Mutating a minibinder against a DUF1884 domain-containing protein

The starting design is a 71-residue minibinder that rests its strands against a DUF1884 domain-containing protein from Thermococcaceae.

Target: MSNKNNVSLHIIDLLTSTISELKEEGFEPDLILVGPEFKKYLSEEMIGMLKMKVYYIEELGSDAIIADSKYLGQLKKASKRISIEPLLKELEWEKVLKELPEIKEELE

Starting binder: QAARRLDFPDRPMFVAFAFPGESPDELLERAEREALAEAPRYPDRPPRLTRPAQGDGPPAVVVKYEPRPPQ

Folding the sequences together gives this model.
């Protein structure tokens, strides 16, 4: 299983939990804005399954924003910004630590 | 007050979304007015607007303030 597929599974979990958080807060998220680095880990199938209005915004980089389009512009609470960068760093460090145990001890 | 847009306070940009019934041409005109209204916040960064995107949802325009190229 490639690193890209592994990260994509974590991204699905992140998207799902973010949508659930917005729903718990009383919103109905229907919009996702996606940066190009974030897009690399989204398949066309996953995007289709989200059933959301999708925009690709180059300036977002590693970020995505999930929002309720009824509240755009006035209520920052109606959107959540997420990023793939922390996840990539965690996964990369996890792999390094498995392959080089001396490095893992040093970081403790 | 009726601005239907998403602002990015850590970046010199915003995304404007069409109101119900607003055509892509009307959206572009409004986004340009909003971009000019906020231009004093970003000196020496002229606004640039994308073409309205209409994909899966209402038309949307990205407005960004980029540094002018030298010379």
């Amino acid at each position: 299983m490639s690193n890209k597929n592994n990260v994509s599974l974590h991204i699905i979990d992140l998207l799902t939990s973010t949508i659930s958080e917005l729903k718990e807060e009383g919103f109905e998220p229907d919009l996702i804005l996606v940066g190009p680095e974030f897009k690399k880990y989204l398949s066309e199938e996953m995007i289709g399954m989200l059933k959301m209005k999708v925009y690709y915004i180059e300036e977002l980089g590693s970020d995505a924003i999930i929002a309720d389009s009824k509240y755009l512009g006035q209520l920052k609470k109606a959107s959540k910004r997420i990023s793939i960068e922390p996840l990539l760093k965690e996964l990369e460090w996890e792999k390094v630590l498995k392959e080089l145990p001396e490095i893992k001890e040093e970081l403790e | 007050q009726a601005a239907r847009r998403l602002d990015f306070p850590d970046r010199p940009m915003f995304v404007a979304f069409a109101f119900p019934g607003e055509s892509p041409d009307e959206l572009l005109e409004r986004a340009e007015r909003e971009a000019l209204a906020e231009a004093p916040r970003y000196p020496d960064r002229p606004p640039r607007l994308t073409r309205p995107a209409q994909g899966d949802g209402p038309p949307a325009v990205v407005v960004k303030y980029e540094p002018r190229p030298p010379q």

Binder Phe17 lies on target Leu31, Leu33, Tyr55 and Leu72, and binder Val15 also touches that Leu33. Binder Lys64 pairs with target Glu59, while binder Arg11 pairs with target Asp63 but sits near the like-charged target Arg81. All structures and effects on binding here come from computation, not experiment. Each variant is built on and compared with the best design so far, called the template.

The p.Asp7Val+p.Arg11Leu variant is predicted to bind much more tightly than the starting design. Binder position 7, in the first strand, has no steady contact before or after. Loop residue 11 gives up its salt bridge and packs against target Glu59, plausibly relieving repulsion from target Arg81. The binder also shifts, forming hydrogen bonds from Arg4 to target Ser69 and from Gln54 to target Tyr56, and a salt bridge from Arg51 to target Glu59. Neither mutation can claim the gain alone, and both enter the template.

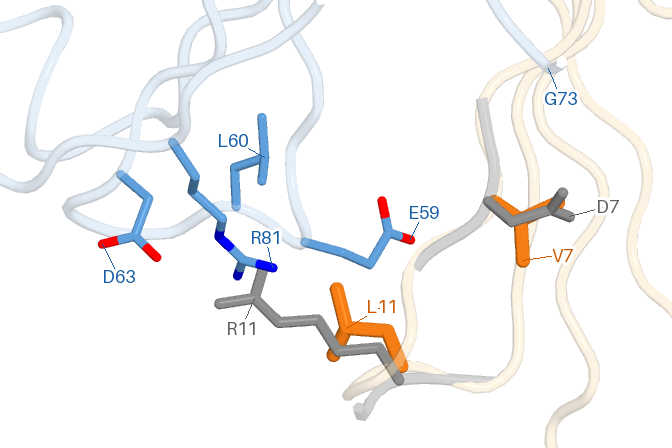
Binder p.Asp7Val+p.Arg11Leu is shown with old side chains in gray, new ones in orange, and target Glu59, Leu60, Asp63, Gly73 and Arg81 in blue. Each close-up shows one of several predicted models, with close polar atoms joined by dashes; a bond that most other predictions lack is treated as absent in the text.

With p.Leu11Ala+p.Ala60Leu, the binder is far inferior to the template in predicted binding. Binder Leu11 had touched target Glu59, and Ala60, in the fourth strand, target Tyr55. The variant has no reliable placement, so lost packing at 11 and crowding at 60 are only guesses. The template stays.

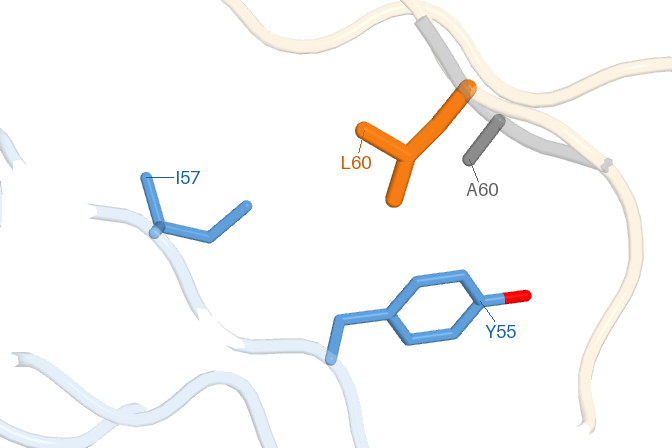
Binder p.Ala60Leu appears beside target Tyr55 and Ile57.

The pair p.Phe8Leu+p.Arg51Gln is worth a look because it is predicted to impair binding. In the binder's first strand, Phe8 spans target Leu60 and Ile65, whereas the smaller leucine reaches only Leu60. Neutral Gln51 cannot keep the salt bridge to target Glu59. Either loss could outweigh the packing gained elsewhere, and the pair is dropped.

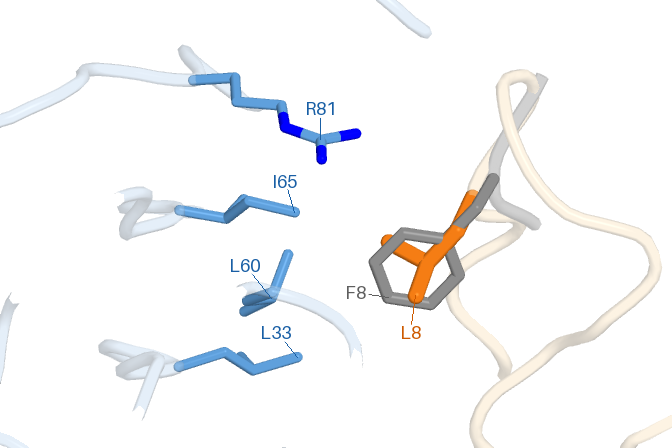
Binder p.Phe8Leu is drawn with target Leu33, Leu60, Ile65 and Arg81.

With p.Phe8Gln+p.Leu11Val, the binder is expected to bind much less tightly. No convincing arrangement emerges, leaving the new contacts unknown. A polar amide probably suits target Leu60 and Ile65 poorly, and valine has less reach toward target Glu59 than leucine. Neither is kept.

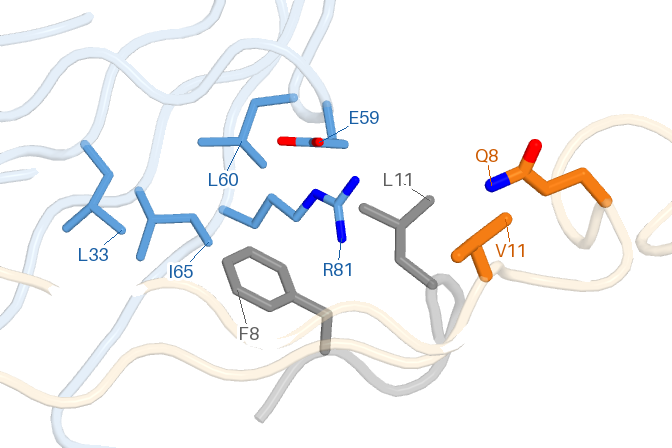
Binder p.Phe8Gln+p.Leu11Val, laid onto the template's pose, is shown with target Leu33, Glu59, Leu60, Ile65 and Arg81.

Relative to the template, p.Ala3Asp+p.Glu29Ala+p.Glu34Leu+p.Pro46Gln strengthens the modelled association. Near the binder's N terminus, Asp3 gains a backbone hydrogen bond with target Leu72, where alanine had no steady contact. Positions 29 and 34 in the binder's helix and 46 in its third strand remain out of contact. The new bond may help, although it needs no particular side chain and the other mutations could act through the fold. All four carry forward.

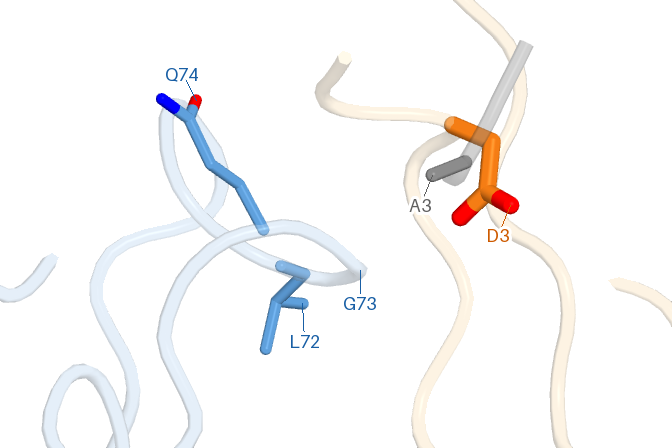
Binder p.Ala3Asp is shown near target Leu72, Gly73 and Gln74.

The p.Gln1Pro+p.Gln54Gly variant is predicted to bind less tightly than the template. Binder residue 1 loses a glancing touch on target Gly73 and Gln74, while loop residue 54 keeps its backbone bond to target Tyr56. Neighboring Pro52 and Ala53 gain contacts, but the links from binder Asp3 to target Leu72 and from binder Arg51 to target Glu59 disappear. Those losses may tip the balance, and the template stands.

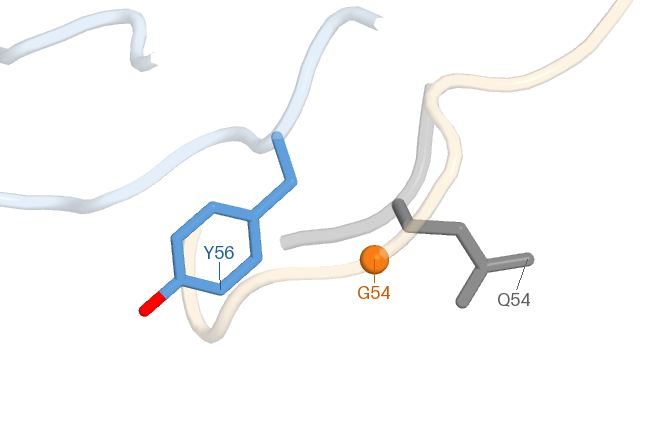
Binder p.Gln54Gly appears next to target Tyr56.

In terms of computed binding, p.Arg4Tyr+p.Arg5Met leaves the design far inferior to the template. The two arginines, leading into the binder's first strand, make backbone hydrogen bonds with target Leu72 and Gly73. Their replacements only graze this target loop, and binder Asp3 and Arg51 lose their links too. Side chains seem to influence whether the backbone lines up here. The pair is discarded.

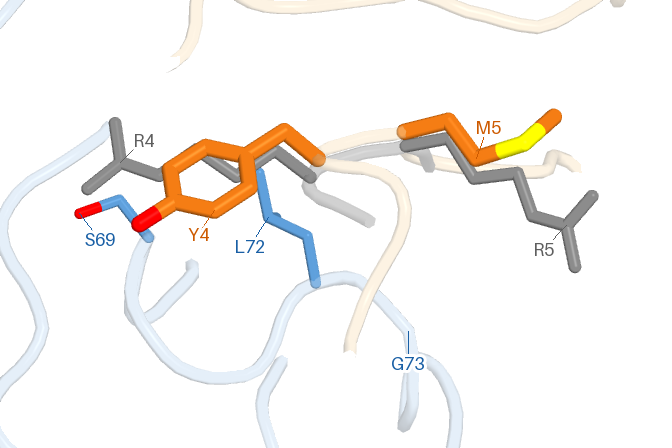
Binder p.Arg4Tyr+p.Arg5Met is drawn with target Ser69, Leu72 and Gly73.

The combination p.Phe8Gln+p.Pro58Asp merits attention because it sharply impairs predicted binding. Binder Gln8 still touches target Ile65 and hydrogen-bonds to target Arg81, but leaves target Leu60. In a binder loop, Asp58 keeps the backbone-mediated bond to target Tyr55 and adds a salt bridge to target Lys53. These polar gains apparently cannot repay the lost hydrophobic packing and the broken backbone bonds from binder Asp3 and Arg4 to target Leu72. The template is unchanged.

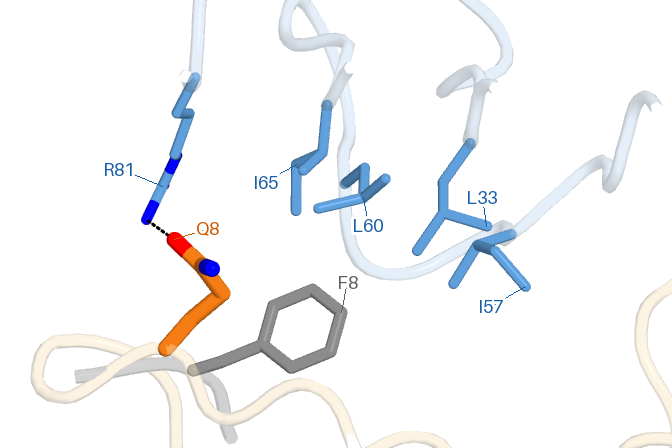
Binder p.Phe8Gln is shown among target Leu33, Ile57, Leu60, Ile65 and Arg81.

With p.Ala2Lys+p.Arg4Lys+p.Phe8Tyr+p.Asp10Leu, binding is expected to be much weaker. The binder docks differently, with residues 2 and 4 releasing target Gln74 and Leu72. Its Tyr8 lies on target Pro86 and Lys89 instead of Leu60 and Ile65. Loop residue 10 trades a salt bridge with target Arg81 for packing along target Arg81, Ile82 and Ser83. So much moves that no single mutation can be blamed, and none is retained.

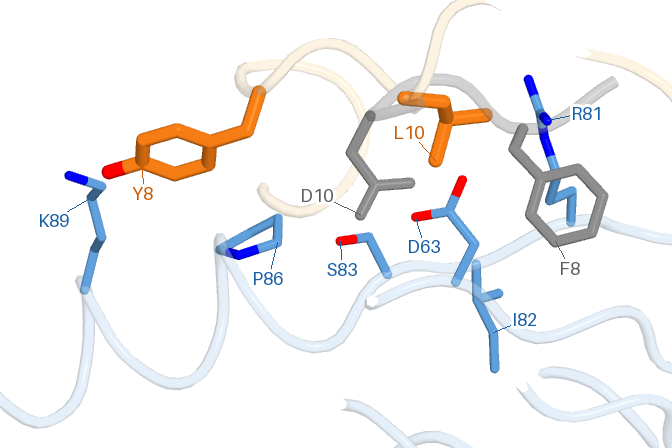
Binder p.Phe8Tyr+p.Asp10Leu is shown with target Asp63, Arg81, Ile82, Ser83, Pro86 and Lys89, the old binder laid onto the new pose.

Compared with the template, p.Arg5Leu+p.Gln54Asn weakens the computed association. Binder Leu5 preserves the backbone bond to target Gly73, so that bond does not require arginine. Asn54 merely brushes target Val54 and Tyr56, and the backbone bond to Tyr56 passes to binder Ala53. Binder Asp3 and Arg51 again lose their partners, which may explain the decline. The template remains.

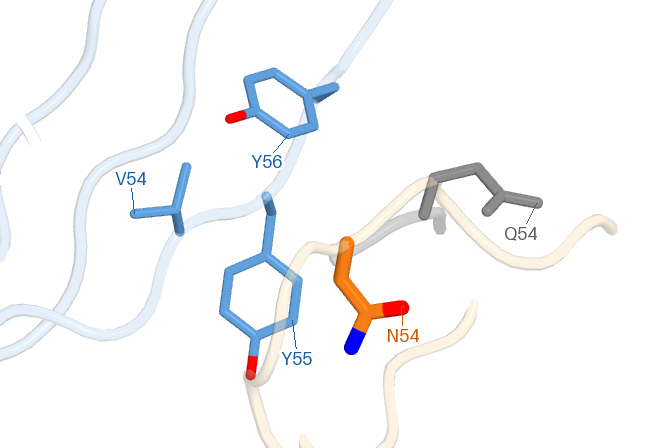
Binder p.Gln54Asn appears with target Val54, Tyr55 and Tyr56.

The p.Leu6Ser+p.Leu11Phe variant is predicted to bind far less tightly than the template. Leu6, in the binder's first strand, packs on target Leu33 and Ile65, contacts that small, polar serine loses. Binder Phe11 leaves target Glu59 for Leu60, Ile65 and Arg81. The binder shifts, and its residues 3 to 5 lose their backbone bonds to target Leu72 and Gly73, suggesting that the strand has lost an anchor. Both mutations are set aside.

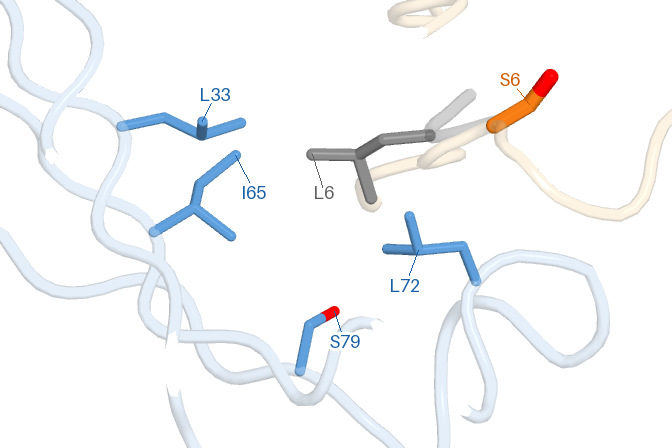
Binder p.Leu6Ser is drawn with target Leu33, Ile65, Leu72 and Ser79.

In terms of predicted binding, p.Pro12Ile+p.Leu36Arg makes the design superior to the template. Neither binder position, 12 in the second strand or 36 in the helix, steadily touches the target before or after. Elsewhere, binder Arg4 packs on target Leu72, Val15 reaches target Ile57, and Ala53 forms a backbone bond with target Tyr56. Meanwhile the backbone bonds from binder Asp3 and Arg4 vanish, as does Leu6 packing on target Ile65. The contacts do not clearly explain the gain, though isoleucine generally suits a strand better than proline. Both join the template.

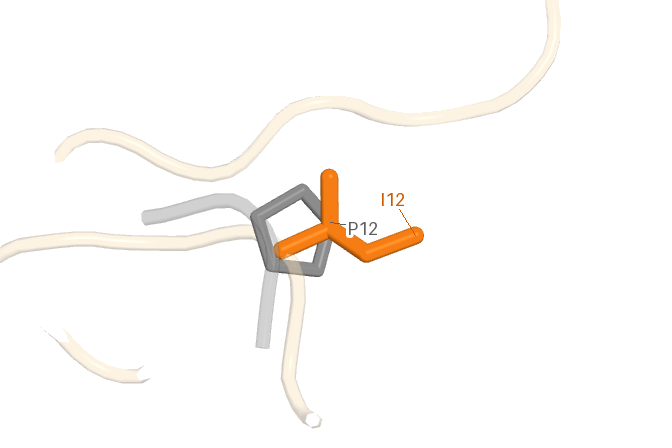
Binder p.Pro12Ile is shown with no target residue close enough to draw.

The pair p.Gln1Pro+p.Gln54Gly deserves a second look because, on this template, it improves predicted binding. Binder residue 1 lets go of target Gln74, which binder Ala2 now touches. Residue 54 exchanges packing on target Tyr55 for a backbone bond with target Tyr56. Binder Asp56 gains a backbone bond with target Val54, and Pro52 takes over from Val15 on target Ile57. Glycine's flexibility may help this loop follow the target strand, and this time there is no Asp3 bond to lose. The same mutations can thus fare differently in different backgrounds, and now they carry forward.

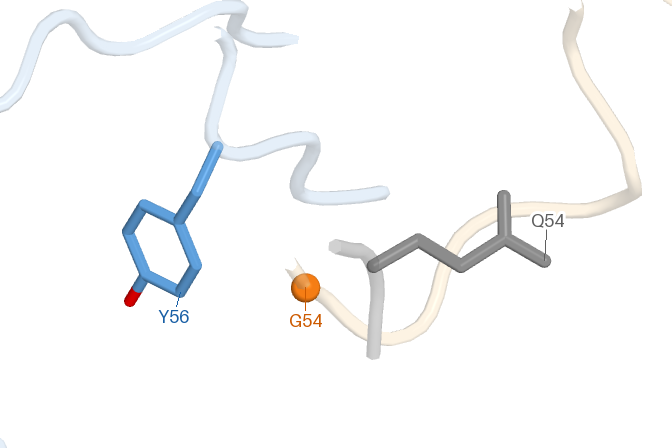
Binder p.Gln54Gly is shown beside target Tyr56, the old binder laid onto the new pose.

With p.Phe8Ile+p.Pro52Phe+p.Asp56Val+p.Gly57Tyr, the binder is expected to bind far more weakly. In the template, Phe8 covers target Leu33, Leu60 and Ile65, Pro52 rests on target Tyr55 and Ile57, and Asp56 and Gly57 bond to the backbone of target Val54. The variant cannot be placed with confidence. Removing the ring and loading the loop with hydrophobic bulk could each contribute, and all four are dropped.

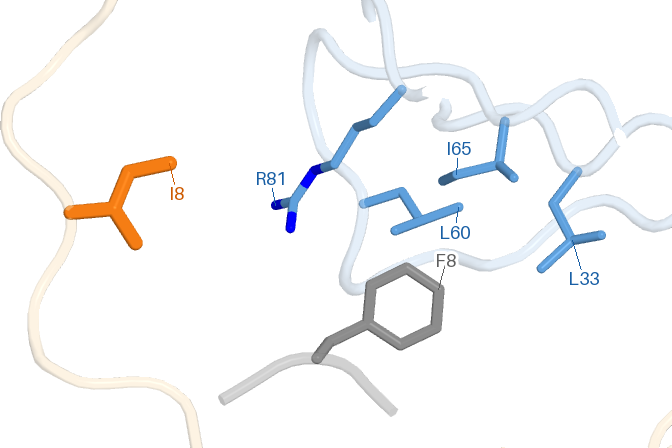
Binder p.Phe8Ile, laid onto the template's pose, appears with target Leu33, Leu60, Ile65 and Arg81.

Relative to the template, p.Gly54Tyr+p.Ala60Trp greatly weakens the modelled association. Binder Tyr54 loses the backbone bond to target Tyr56. Trp60 extends from target Tyr55 to Ile57, but binder Pro52 loses both of those residues, and binder Leu11 leaves target Leu60. The large rings may displace the loop that already covers this surface. The template stays.

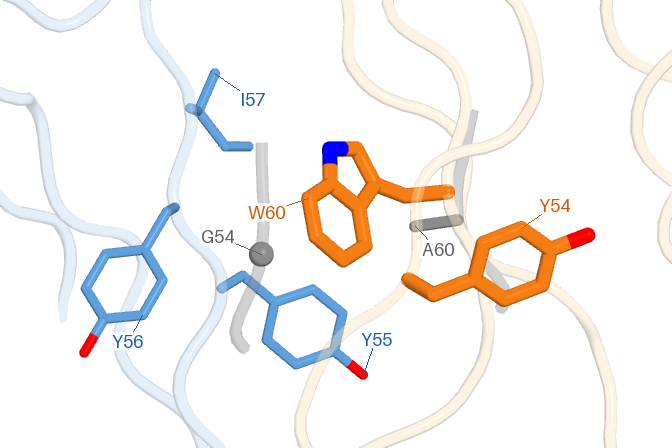
Binder p.Gly54Tyr+p.Ala60Trp is drawn with target Tyr55, Tyr56 and Ile57.

The p.Asp56Asn+p.Ala60Leu variant is predicted to bind less tightly than the template. Binder Asn56 keeps the bonds to target Val54 and adds one to the backbone of target Met52, while binder Leu60 reaches target Ile57 as well as Tyr55. However, binder Arg4, Leu6 and Pro52 lose packing on target Leu72, Leu33 and Tyr55, respectively. Extra bulk at 60 again appears to cost contacts elsewhere, and the pair is not kept.

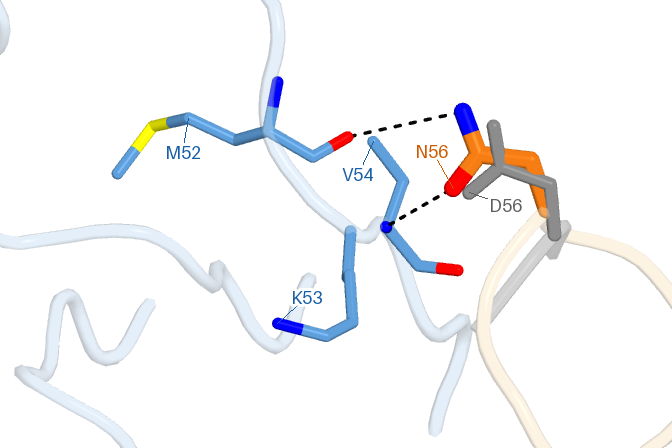
Binder p.Asp56Asn is shown near target Met52, Lys53 and Val54.

The best design overall carries p.Gln1Pro+p.Ala3Asp+p.Asp7Val+p.Arg11Leu+p.Pro12Ile+p.Glu29Ala+p.Glu34Leu+p.Leu36Arg+p.Pro46Gln+p.Gln54Gly. It has a confidently modelled interface and is predicted to bind much more tightly than the starting design.

Final binder: PADRRLVFPDLIMFVAFAFPGESPDELLARAERLARAEAPRYPDRQPRLTRPAGGDGPPAVVVKYEPRPPQ

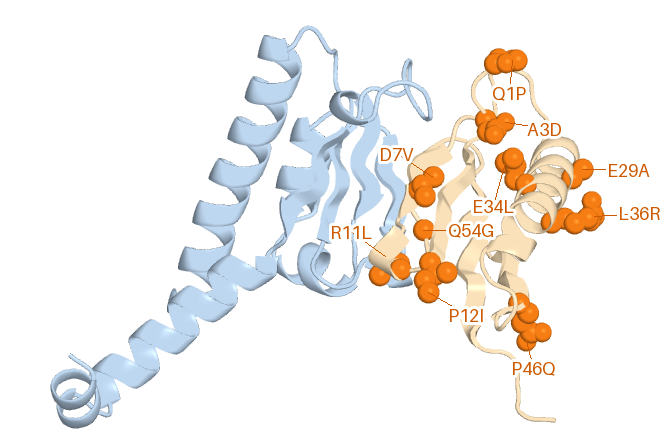
The whole final complex shows the target in pale blue, the binder in pale orange, and side chains that differ from the start as orange spheres.

Because mutations always came in groups, preferences at single positions are inferences. The predictions favor hydrophobic cover from binder Leu6, Phe8 and Phe17 over target Leu31, Leu33, Tyr55, Leu60, Ile65 and Leu72. Every variant replacing Phe8 fares worse, although Phe17 is untested. Near target Arg81, they favor an acidic binder Asp10 and a neutral Leu11, which packs on target Glu59 and Leu60.

Hydrogen bonds to the target's backbone secure the edges, with binder Arg4 and Arg5 at target Ser69 and Gly73, and the binder's loop from Ala53 to Gly57 along target Val54 and Tyr56. In the final background, the predictions favor Pro52, glycines at 54 and 57, and a small Ala60. They disfavor polar residues at binder positions 6 and 8, bulky rings in that loop, larger side chains at 60, and new contacts that come at the expense of established ones.